# Fitting a nanobody to a strand and its flanking loops

An exposed strand of mostly small residues poses an awkward chemical problem. Its backbone offers hydrogen bonds that water can also satisfy, and its side chains offer only modest nonpolar surface. Here such a strand lies among loops bearing both hydrophobic and charged groups. The target is a DUF4232 domain-containing protein from Streptomyces, and the sequence may represent just one domain of it.

Target sequence: MAIEAGSVCTSLTDRRYEVSCGTTAFGDIRYNCTAGQRVRCPRTAAVTLRNVGRIPMAVIVVSGVREGDRRFAPPTALAPGSTVTLRPRPEGGYFFDILVRSVKPGHGVVKVLAVR

Starting nanobody (VHH): EVQLVESGGGLVQPGGSLRLSCAASGRTSSTGVMAWFRQAPGQEREFVAGIIWSIDYPLYADSVRGRFTNSRDNSKNTLYLQMNSLRAEDTAVYYCAAVGFGFFNLKNLLSRVAYWGQGTLVTVSS

The predicted pose of the binder on its target:
């Protein structure tokens, strides 16, 4: 399932684990590329999220310089009502996934506003 | 287990209104979204409207936006669908559905339904 504007990621967490928002396949959060593909797979450059819920959330970019080398960025805080634009590290690298977790007990709700 | 019981279906003239109810019981704390789907003869079930329960956030299919309104009564664990300006095309069995937490968009919500109600028939006919 490809992440797109309008996608929603919901969780009931106690701050202990993350929920993946939009992983589709090898090498990119959006593009479903088959391993061994000869044509270069497009890459997602950025994802913009809004916390539309009532509790603070943490978001974690999963990215890397090569296929399969998944690195987890430090958590970025996302307060209720706030918006953030996430990018791979390094810029231009693979954008593998976004993980979200609640910072407090309760239901987390994050909405995807844009994907580039 | 979550149990869902719909009510409020019936026969109504075009342009008329109906209000559907869905009472939820059981282990409702695991429900992230409560939704209405409908199925006309020979068609697949289609999403109509829903609510992200914890924040009372409404979701609507384009075909019903502006005519149908979701609401909830949290104290009764009940989802409502106010249907106005009804058309013949709205004739269907309407199902209440409970969806867990996770990642979704409206295109894949049907495949994520964990519990269904029995359905209530809405007929729009002159």
């Amino acid at each position: 399932m490809a992440i797109e504007a309008g996608s929603v990621c919901t969780s009931l967490t106690d701050r202990r684990y993350e929920v993946s928002c939009g992983t589709t396949a090898f090498g990119d959060i959006r593009y479903n590329c088959t391993a061994g593909q000869r044509v270069r797979c497009p890459r997602t450059a950025a994802v913009t999220l809004r916390n539309v819920g009532r509790i603070p959330m943490a978001v974690i970019v999963v990215s890397g310089v090569r296929e399969g080398d998944r690195r987890f960025a430090p958590p970025t805080a996302l307060a209720p009502g706030s918006t953030v634009t996430l990018r791979p590290r390094p810029e231009g690298g693979y954008f593998f996934d976004i993980l979200v977790r609640s910072v407090k007990p309760g239901h987390g709700v994050v909405k995807v506003l844009a994907v580039r | 287990e979550v149990q869902l019981v719909e009510s409020g279906g019936g026969l109504v003239q075009p342009g008329g209104s109906l209000r559907l109810s869905c009472a939820a019981s059981g282990r409702t704390s695991s429900t992230g979204v409560m939704a209405w789907f409908r199925q006309a003869p020979g068609q697949e079930r289609e999403f109509v409207a829903g609510i992200i329960w914890s924040i009372d956030y409404p979701l609507y299919a384009d075909s019903v936006r502006g005519r149908f309104t979701n609401s909830r009564d949290n104290s009764k664990n009940t989802l409502y669908l106010q249907m106005n300006s009804l058309r013949a095309e709205d004739t269907a069995v309407y199902y209440c559905a409970a969806v867990g937490f996770g990642f979704f968009n409206l295109k894949n919500l049907l495949s994520r339904v964990a519990y269904w109600g029995q359905g209530t028939l809405v007929t729009v006919s002159s």

All structures and binding effects described here come from computation, not from experiment. Numbering is sequential along each chain and follows no antibody scheme.

In the starting model, the binder's CDR3 loop runs along the target's strand at Val8 and Thr10 and reaches its N-terminus. CDR2 lies against target Val52, His107 and Val109. Each trial modifies the best design so far, the incumbent, and is compared with it.

## CDR3 at the target's N-terminal segment

Trial 1 puts lysine in place of the binder's Asn105, and the variant is predicted to bind more weakly. In the incumbent, this asparagine only grazes target Met1, Ala2, Glu4 and Ser7. Lysine might seem a natural partner for Glu4, but the variant has no reliable pose, so there is no evidence of a salt bridge. The change is dropped.

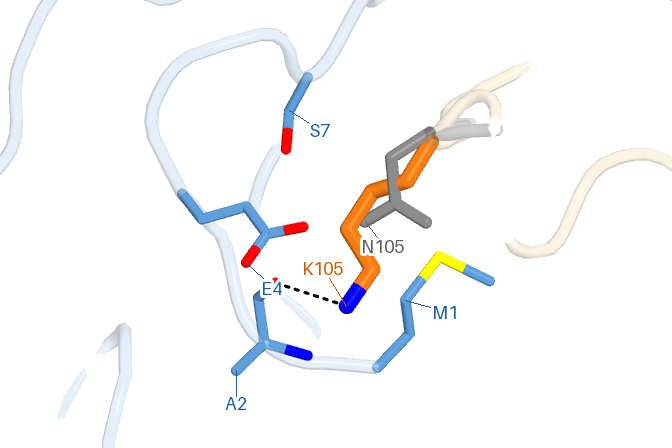
Lysine in place of Asn105 near target Met1, Ala2, Glu4 and Ser7, with the old side chain gray, the new one orange and the target's residues blue. Here and below, any dashes link polar atoms that lie close in one sampled model; some don't hold up in repeat predictions, and the text doesn't count them.

With methionine in place of the binder's Gly102, trial 2 is expected to reduce affinity. The glycine pairs backbone to backbone with target Thr10 and makes a further hydrogen bond to that residue. The variant cannot be placed with confidence. A plausible inference is that a side chain hinders this close approach, and glycine stays.

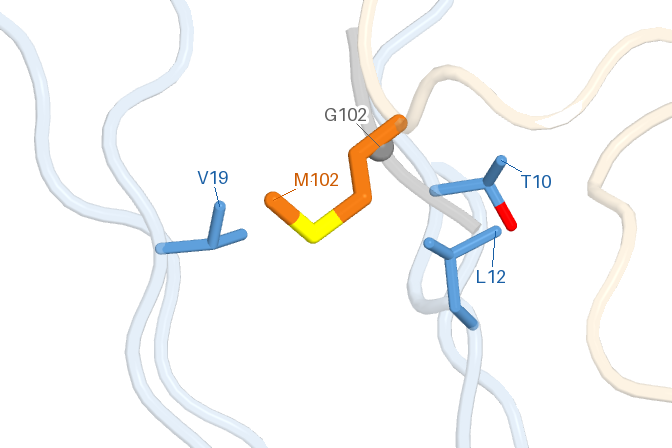
Methionine in place of Gly102, with target Thr10, Leu12 and Val19.

## CDR2 and the contacts at target Val8

Trial 3 combines valine in place of the binder's Ile55 with glutamine in place of Phe104, and predicted binding is weaker. Ile55 normally rests against target Val52, Gly53, Arg54 and Val109, while Phe104 covers target Val8 and hydrogen-bonds to its backbone. Both changes remove nonpolar surface, but no dependable pose emerges and their effects cannot be separated. Neither is kept.

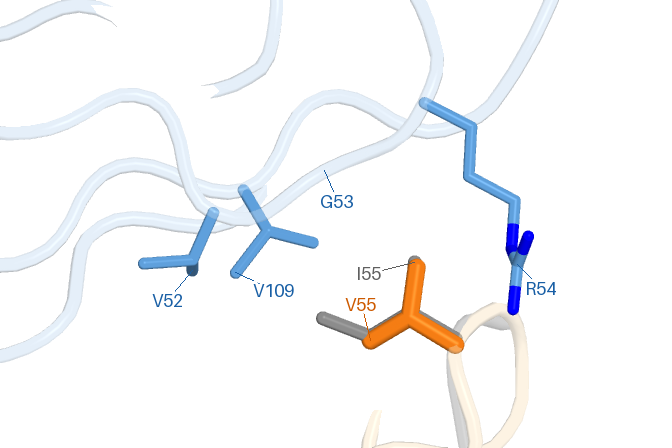
Valine in place of Ile55, laid onto the earlier design's pose beside target Val52, Gly53, Arg54 and Val109.

Tyrosine in place of the binder's Ile55, in trial 4, is predicted to bind worse. The new pose is too uncertain to interpret. The patch between target Val52 and Val109 may suit the shape of isoleucine better than a long, flat ring with a polar tip. The incumbent stands.

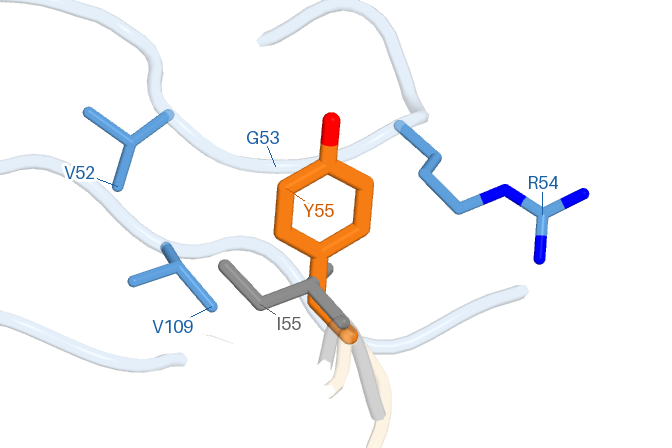
Tyrosine in place of Ile55, with target Val52, Gly53, Arg54 and Val109.

In trial 5 the binder takes arginine in place of Tyr57 and isoleucine in place of Phe104, and it is predicted to bind more weakly. Tyr57 hydrogen-bonds to target Lys111, so arginine could bring like charges together. Isoleucine may also cover target Val8 less well than a ring does. Without a trustworthy pose, both ideas remain conjecture, and the pair is discarded.

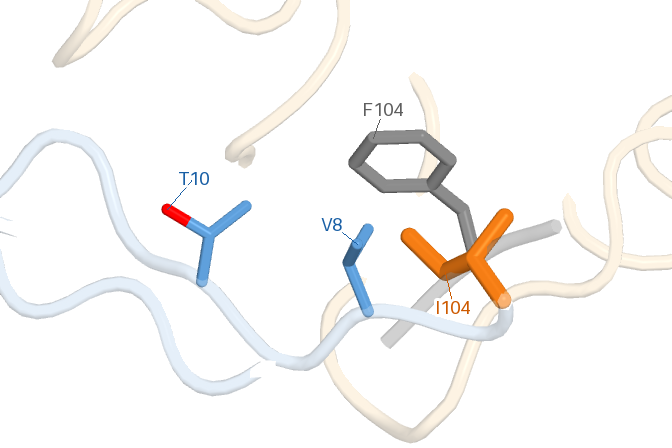
Isoleucine in place of Phe104, beside target Val8 and Thr10.

## The loops around target His107 and the edges of CDR3

Trial 6 gives the binder tyrosine in place of Ser29, arginine in place of Gly100 and glycine in place of Phe101. Together they are expected to enhance affinity. Ser29 had brushed target His107 and Gly100 had brushed Thr10, but neither replacement makes a lasting contact. Position 101 gives up its packing against target Thr10, Ser11, Leu12 and His107, retaining only a faint touch on Thr10.

Elsewhere, the backbone of binder Ile55 gains a hydrogen bond to target Arg54. These contacts do not readily explain the gain, and no single change can be credited. All three pass into the new incumbent.

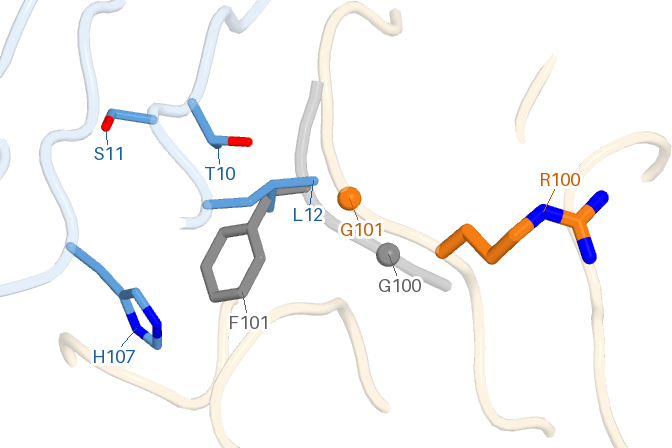
Glycine in place of Phe101 and arginine in place of Gly100, with target Thr10, Ser11, Leu12 and His107.

Trial 7 places aspartate at the binder's Ala114, near the end of CDR3, and predicted binding is much weaker. The alanine has no persistent contact with the target, and the variant yields no credible pose. The contacts therefore offer no explanation, although an indirect effect on the loop is possible. Alanine is retained.

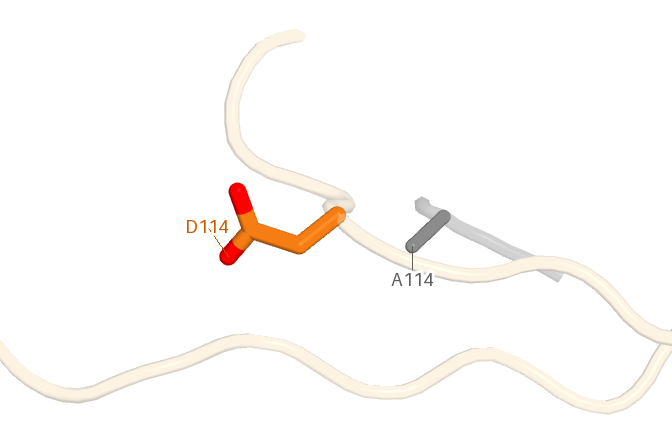
Aspartate in place of Ala114, with no target residue close enough to be drawn.

Isoleucine in place of the binder's Thr31 and valine in place of Ile55 make up trial 8, which is predicted to bind far worse. In the incumbent, Thr31 lies against target His107, and Ile55 holds the patch around target Val52 and Val109. One change removes a hydroxyl and the other shortens a hydrophobic side chain. The pose is unresolved, neither can be blamed alone, and both are dropped.

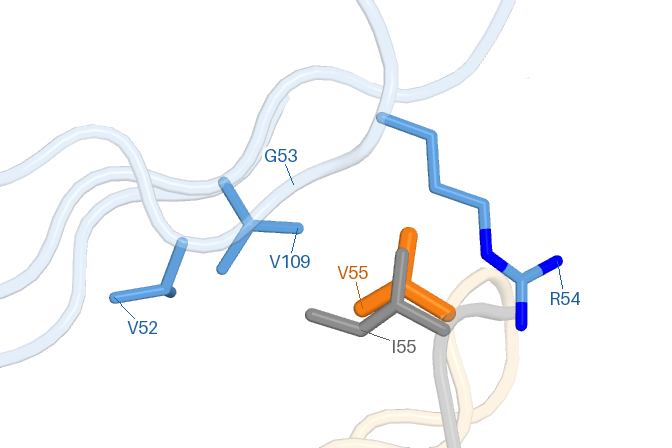
Valine in place of Ile55, beside target Val52, Gly53, Arg54 and Val109.

Trial 9 introduces aspartate in place of the binder's Ser54 and histidine in place of Asn105, and is expected to reduce affinity sharply. Ser54 sits against target His107. In this incumbent, Asn105 contacts target Met1 and Ser7 and hydrogen-bonds to Glu4. Added charge or a bulkier ring could disturb these contacts, but the model gives no firm pose to distinguish them. The incumbent is unchanged.

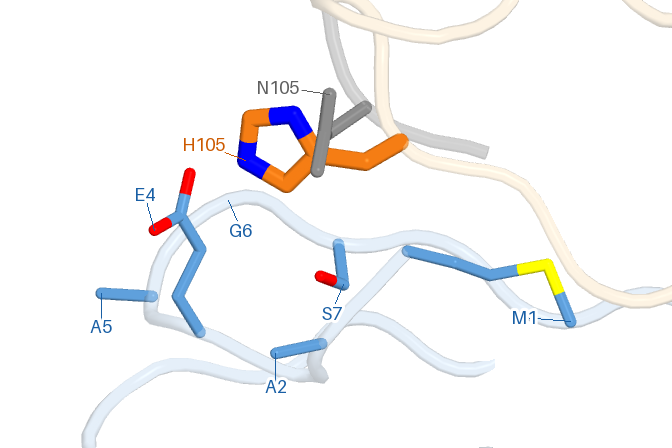
Histidine in place of Asn105, with the target segment from Met1 to Ser7.

With alanine in place of Gly32 and isoleucine in place of Gly101, the binder in trial 10 is predicted to bind more tightly. Ala32 now meets target Thr10, where glycine made no regular contact. Ile101 restores the packing against target Thr10, Ser11, Leu12 and His107 that phenylalanine once supplied.

The neighbours shift too. Binder Tyr29 settles against target Leu12 and forms a backbone hydrogen bond to His107, and binder Ile52 gains contact with target Val8, while binder Tyr57 loses its packing against target Val52. Fuller nonpolar coverage around the strand probably helps, though the two changes are not tested separately. Both are carried forward.

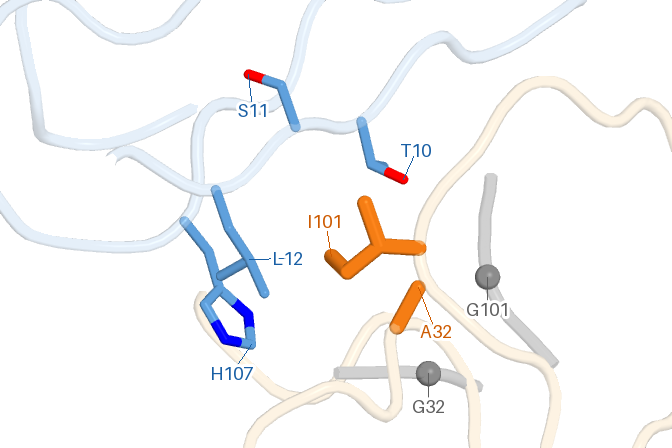
Isoleucine in place of Gly101 and alanine in place of Gly32, with target Thr10, Ser11, Leu12 and His107.

Trial 11 tries aspartate in place of the binder's Ala114 on this new incumbent, and predicted binding is essentially unchanged. Neither residue makes sustained contact with the target. The contrast with trial 7 suggests that the effect depends on the rest of the design, perhaps on how securely it is seated. The change is not adopted.

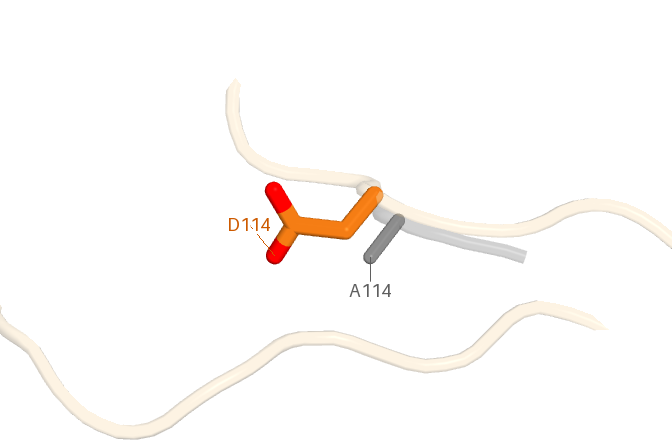
Aspartate in place of Ala114, again with no target residue near enough to be drawn.

Aspartate in place of the binder's Asn108, in trial 12, is expected to leave affinity about the same. Contact with target Met1 fades at this position, while binder Arg112 picks it up. Binder Asn105 gains packing against target Glu4 and loses it against Ser7. This edge of the interface seems able to trade one contact for another. Asparagine stays.

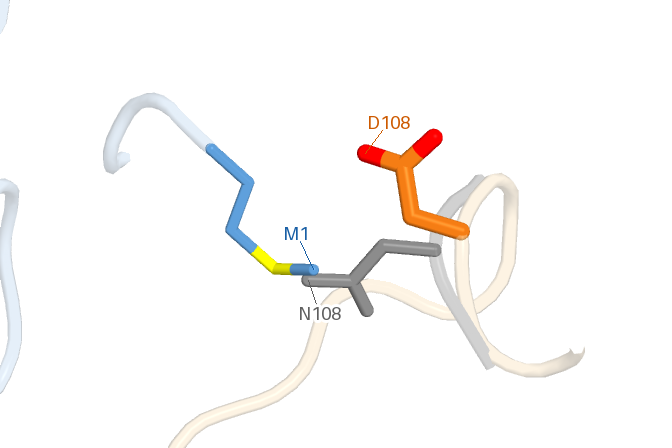
Aspartate in place of Asn108, beside target Met1.

## The central strand and the CDR2 flank

Trial 13 sets leucine in place of the binder's Phe104, and the variant is predicted to bind far more weakly. The backbone hydrogen bond with target Val8 survives, but the packing against that valine disappears. This isolated change suggests that hydrophobic character alone is insufficient and that the ring's breadth and reach matter. It also fits trials 3 and 5, where glutamine and isoleucine occupied this position. Phenylalanine is kept.

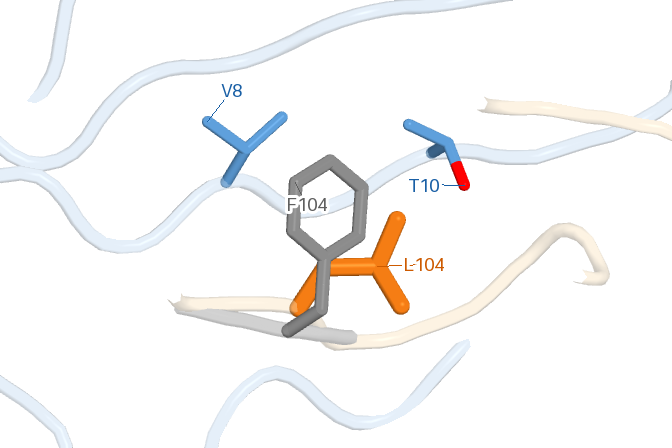
Leucine in place of Phe104, with target Val8 and Thr10.

For serine in place of the binder's Tyr57, trial 14, predicted binding is stronger. The hydrogen bond to target Lys111 is lost, and serine makes no stable contact of its own, so the contacts do not account for the gain. A bond to a flexible lysine may be worth little when water can replace it, and a small residue might let CDR2 settle more easily. Ser57 joins the incumbent.

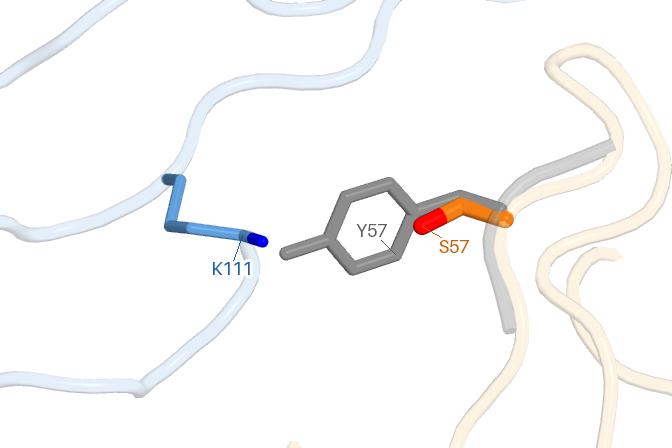
Serine in place of Tyr57, near target Lys111.

Trial 15 tests valine in place of the binder's Ile55 alone, and it is expected to reduce affinity. Isoleucine presses against target Val52 and Val109, whereas valine, one carbon shorter, only skims them and Gly53. Since tyrosine also fared worse in trial 4, the patch appears to select for a particular size and shape. Isoleucine remains.

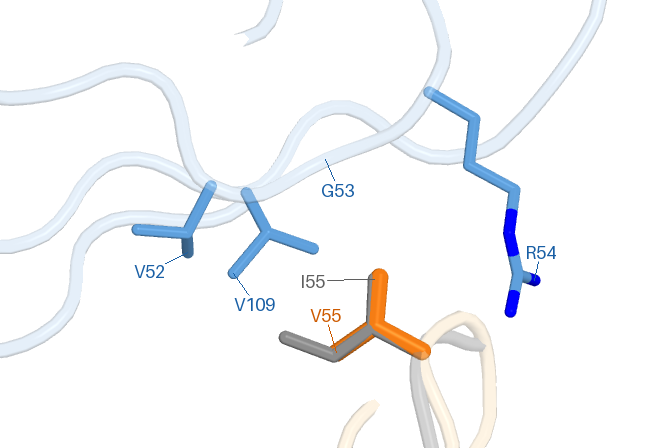
Valine in place of Ile55, with target Val52, Gly53, Arg54 and Val109.

In trial 16, the binder carries aspartate in place of Ser54 and isoleucine in place of Phe103, and is predicted to bind much worse. Asp54 keeps the packing against target His107 and adds a hydrogen bond to it, along with a backbone hydrogen bond to target Arg54. Binder Asn105 gains hydrogen bonds to target Glu4 and Ser7.

Phe103, however, had spanned target Met1, Ile3, Ser7, Val8, Cys9, Cys21 and Gly22, and isoleucine reaches only Ile3, Ser7 and Cys21. The lost packing plausibly outweighs the new polar bonds. Aspartate may carry its own cost, since it also appears in trial 9. Neither change is kept.

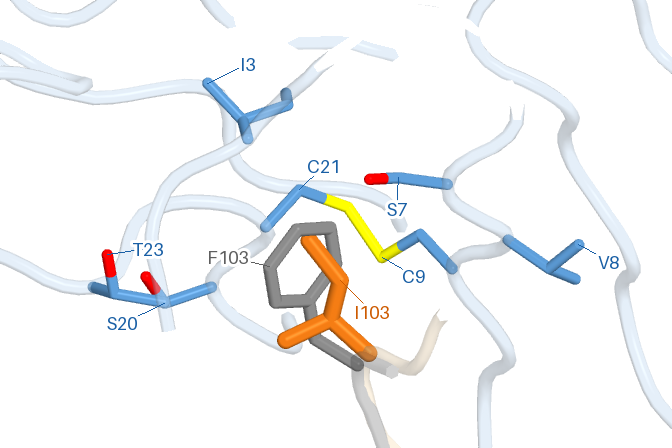
Isoleucine in place of Phe103, among target residues including Ile3, Ser7, Val8, Cys9 and Cys21.

Trial 17 pairs leucine in place of the binder's Tyr29 with serine in place of Gly102, and predicted binding is far weaker. Leu29 preserves the backbone hydrogen bond to target His107 but loses the ring's packing against Leu12 and His107. Ser102 still pairs with the backbone of target Thr10, yet lacks glycine's additional hydrogen bond to it. Either loss could matter, and the second is consistent with trial 2. Both changes are set aside.

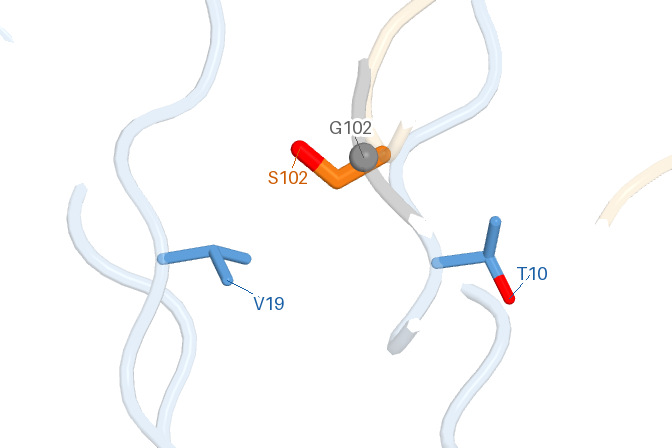
Serine in place of Gly102, with target Thr10 and Val19.

## The assembled interface

The best design overall is the one from trial 14. It differs from the start by Tyr29, Ala32, Ser57, Arg100 and Ile101. It is predicted to bind far more tightly than the starting nanobody, although confidence in its modelled interface is only moderate.

Final sequence: EVQLVESGGGLVQPGGSLRLSCAASGRTYSTAVMAWFRQAPGQEREFVAGIIWSIDSPLYADSVRGRFTNSRDNSKNTLYLQMNSLRAEDTAVYYCAAVRIGFFNLKNLLSRVAYWGQGTLVTVSS

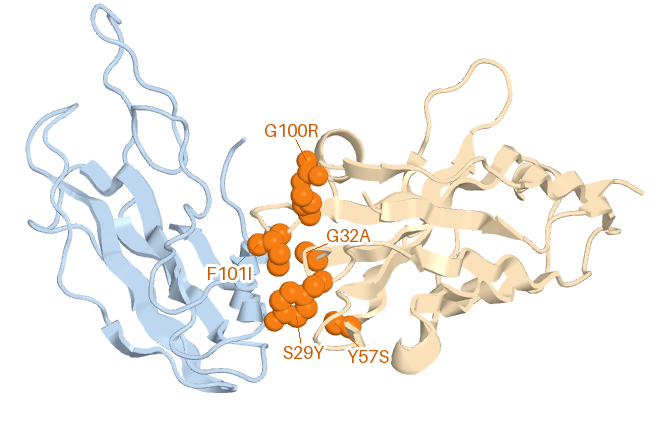
The whole final complex, with the target pale blue, the binder pale orange and the side chains that differ from the start as orange spheres.

The predictions favor a binder that pairs its backbone with target Val8 and Thr10 and surrounds that pairing with closely fitted nonpolar groups. In CDR3, this means glycine at 102 and phenylalanine at 104 over target Val8. Phenylalanine at 103 covers the surface from target Ile3 to Cys21, though its replacement is tested only in combination.

Around target Thr10, Leu12 and His107, the favored binder combination is Ile101, Ala32 and Tyr29. Against target Val52 and Val109, binder position 55 does best with isoleucine. Position 57 fares better with a small serine than with a tyrosine reaching for target Lys111. Toward the target's N-terminus, binder Asn105 is preferred over the replacements tried, and binder Lys107 retains an untested salt bridge with target Glu4.

The predictions argue against adding a side chain at binder position 102, replacing the central rings with smaller groups, or making position 55 shorter or bulkier. Added negative charge at 108 or 114 brings no predicted benefit, and extra hydrogen bonds should not be assumed to repay lost packing.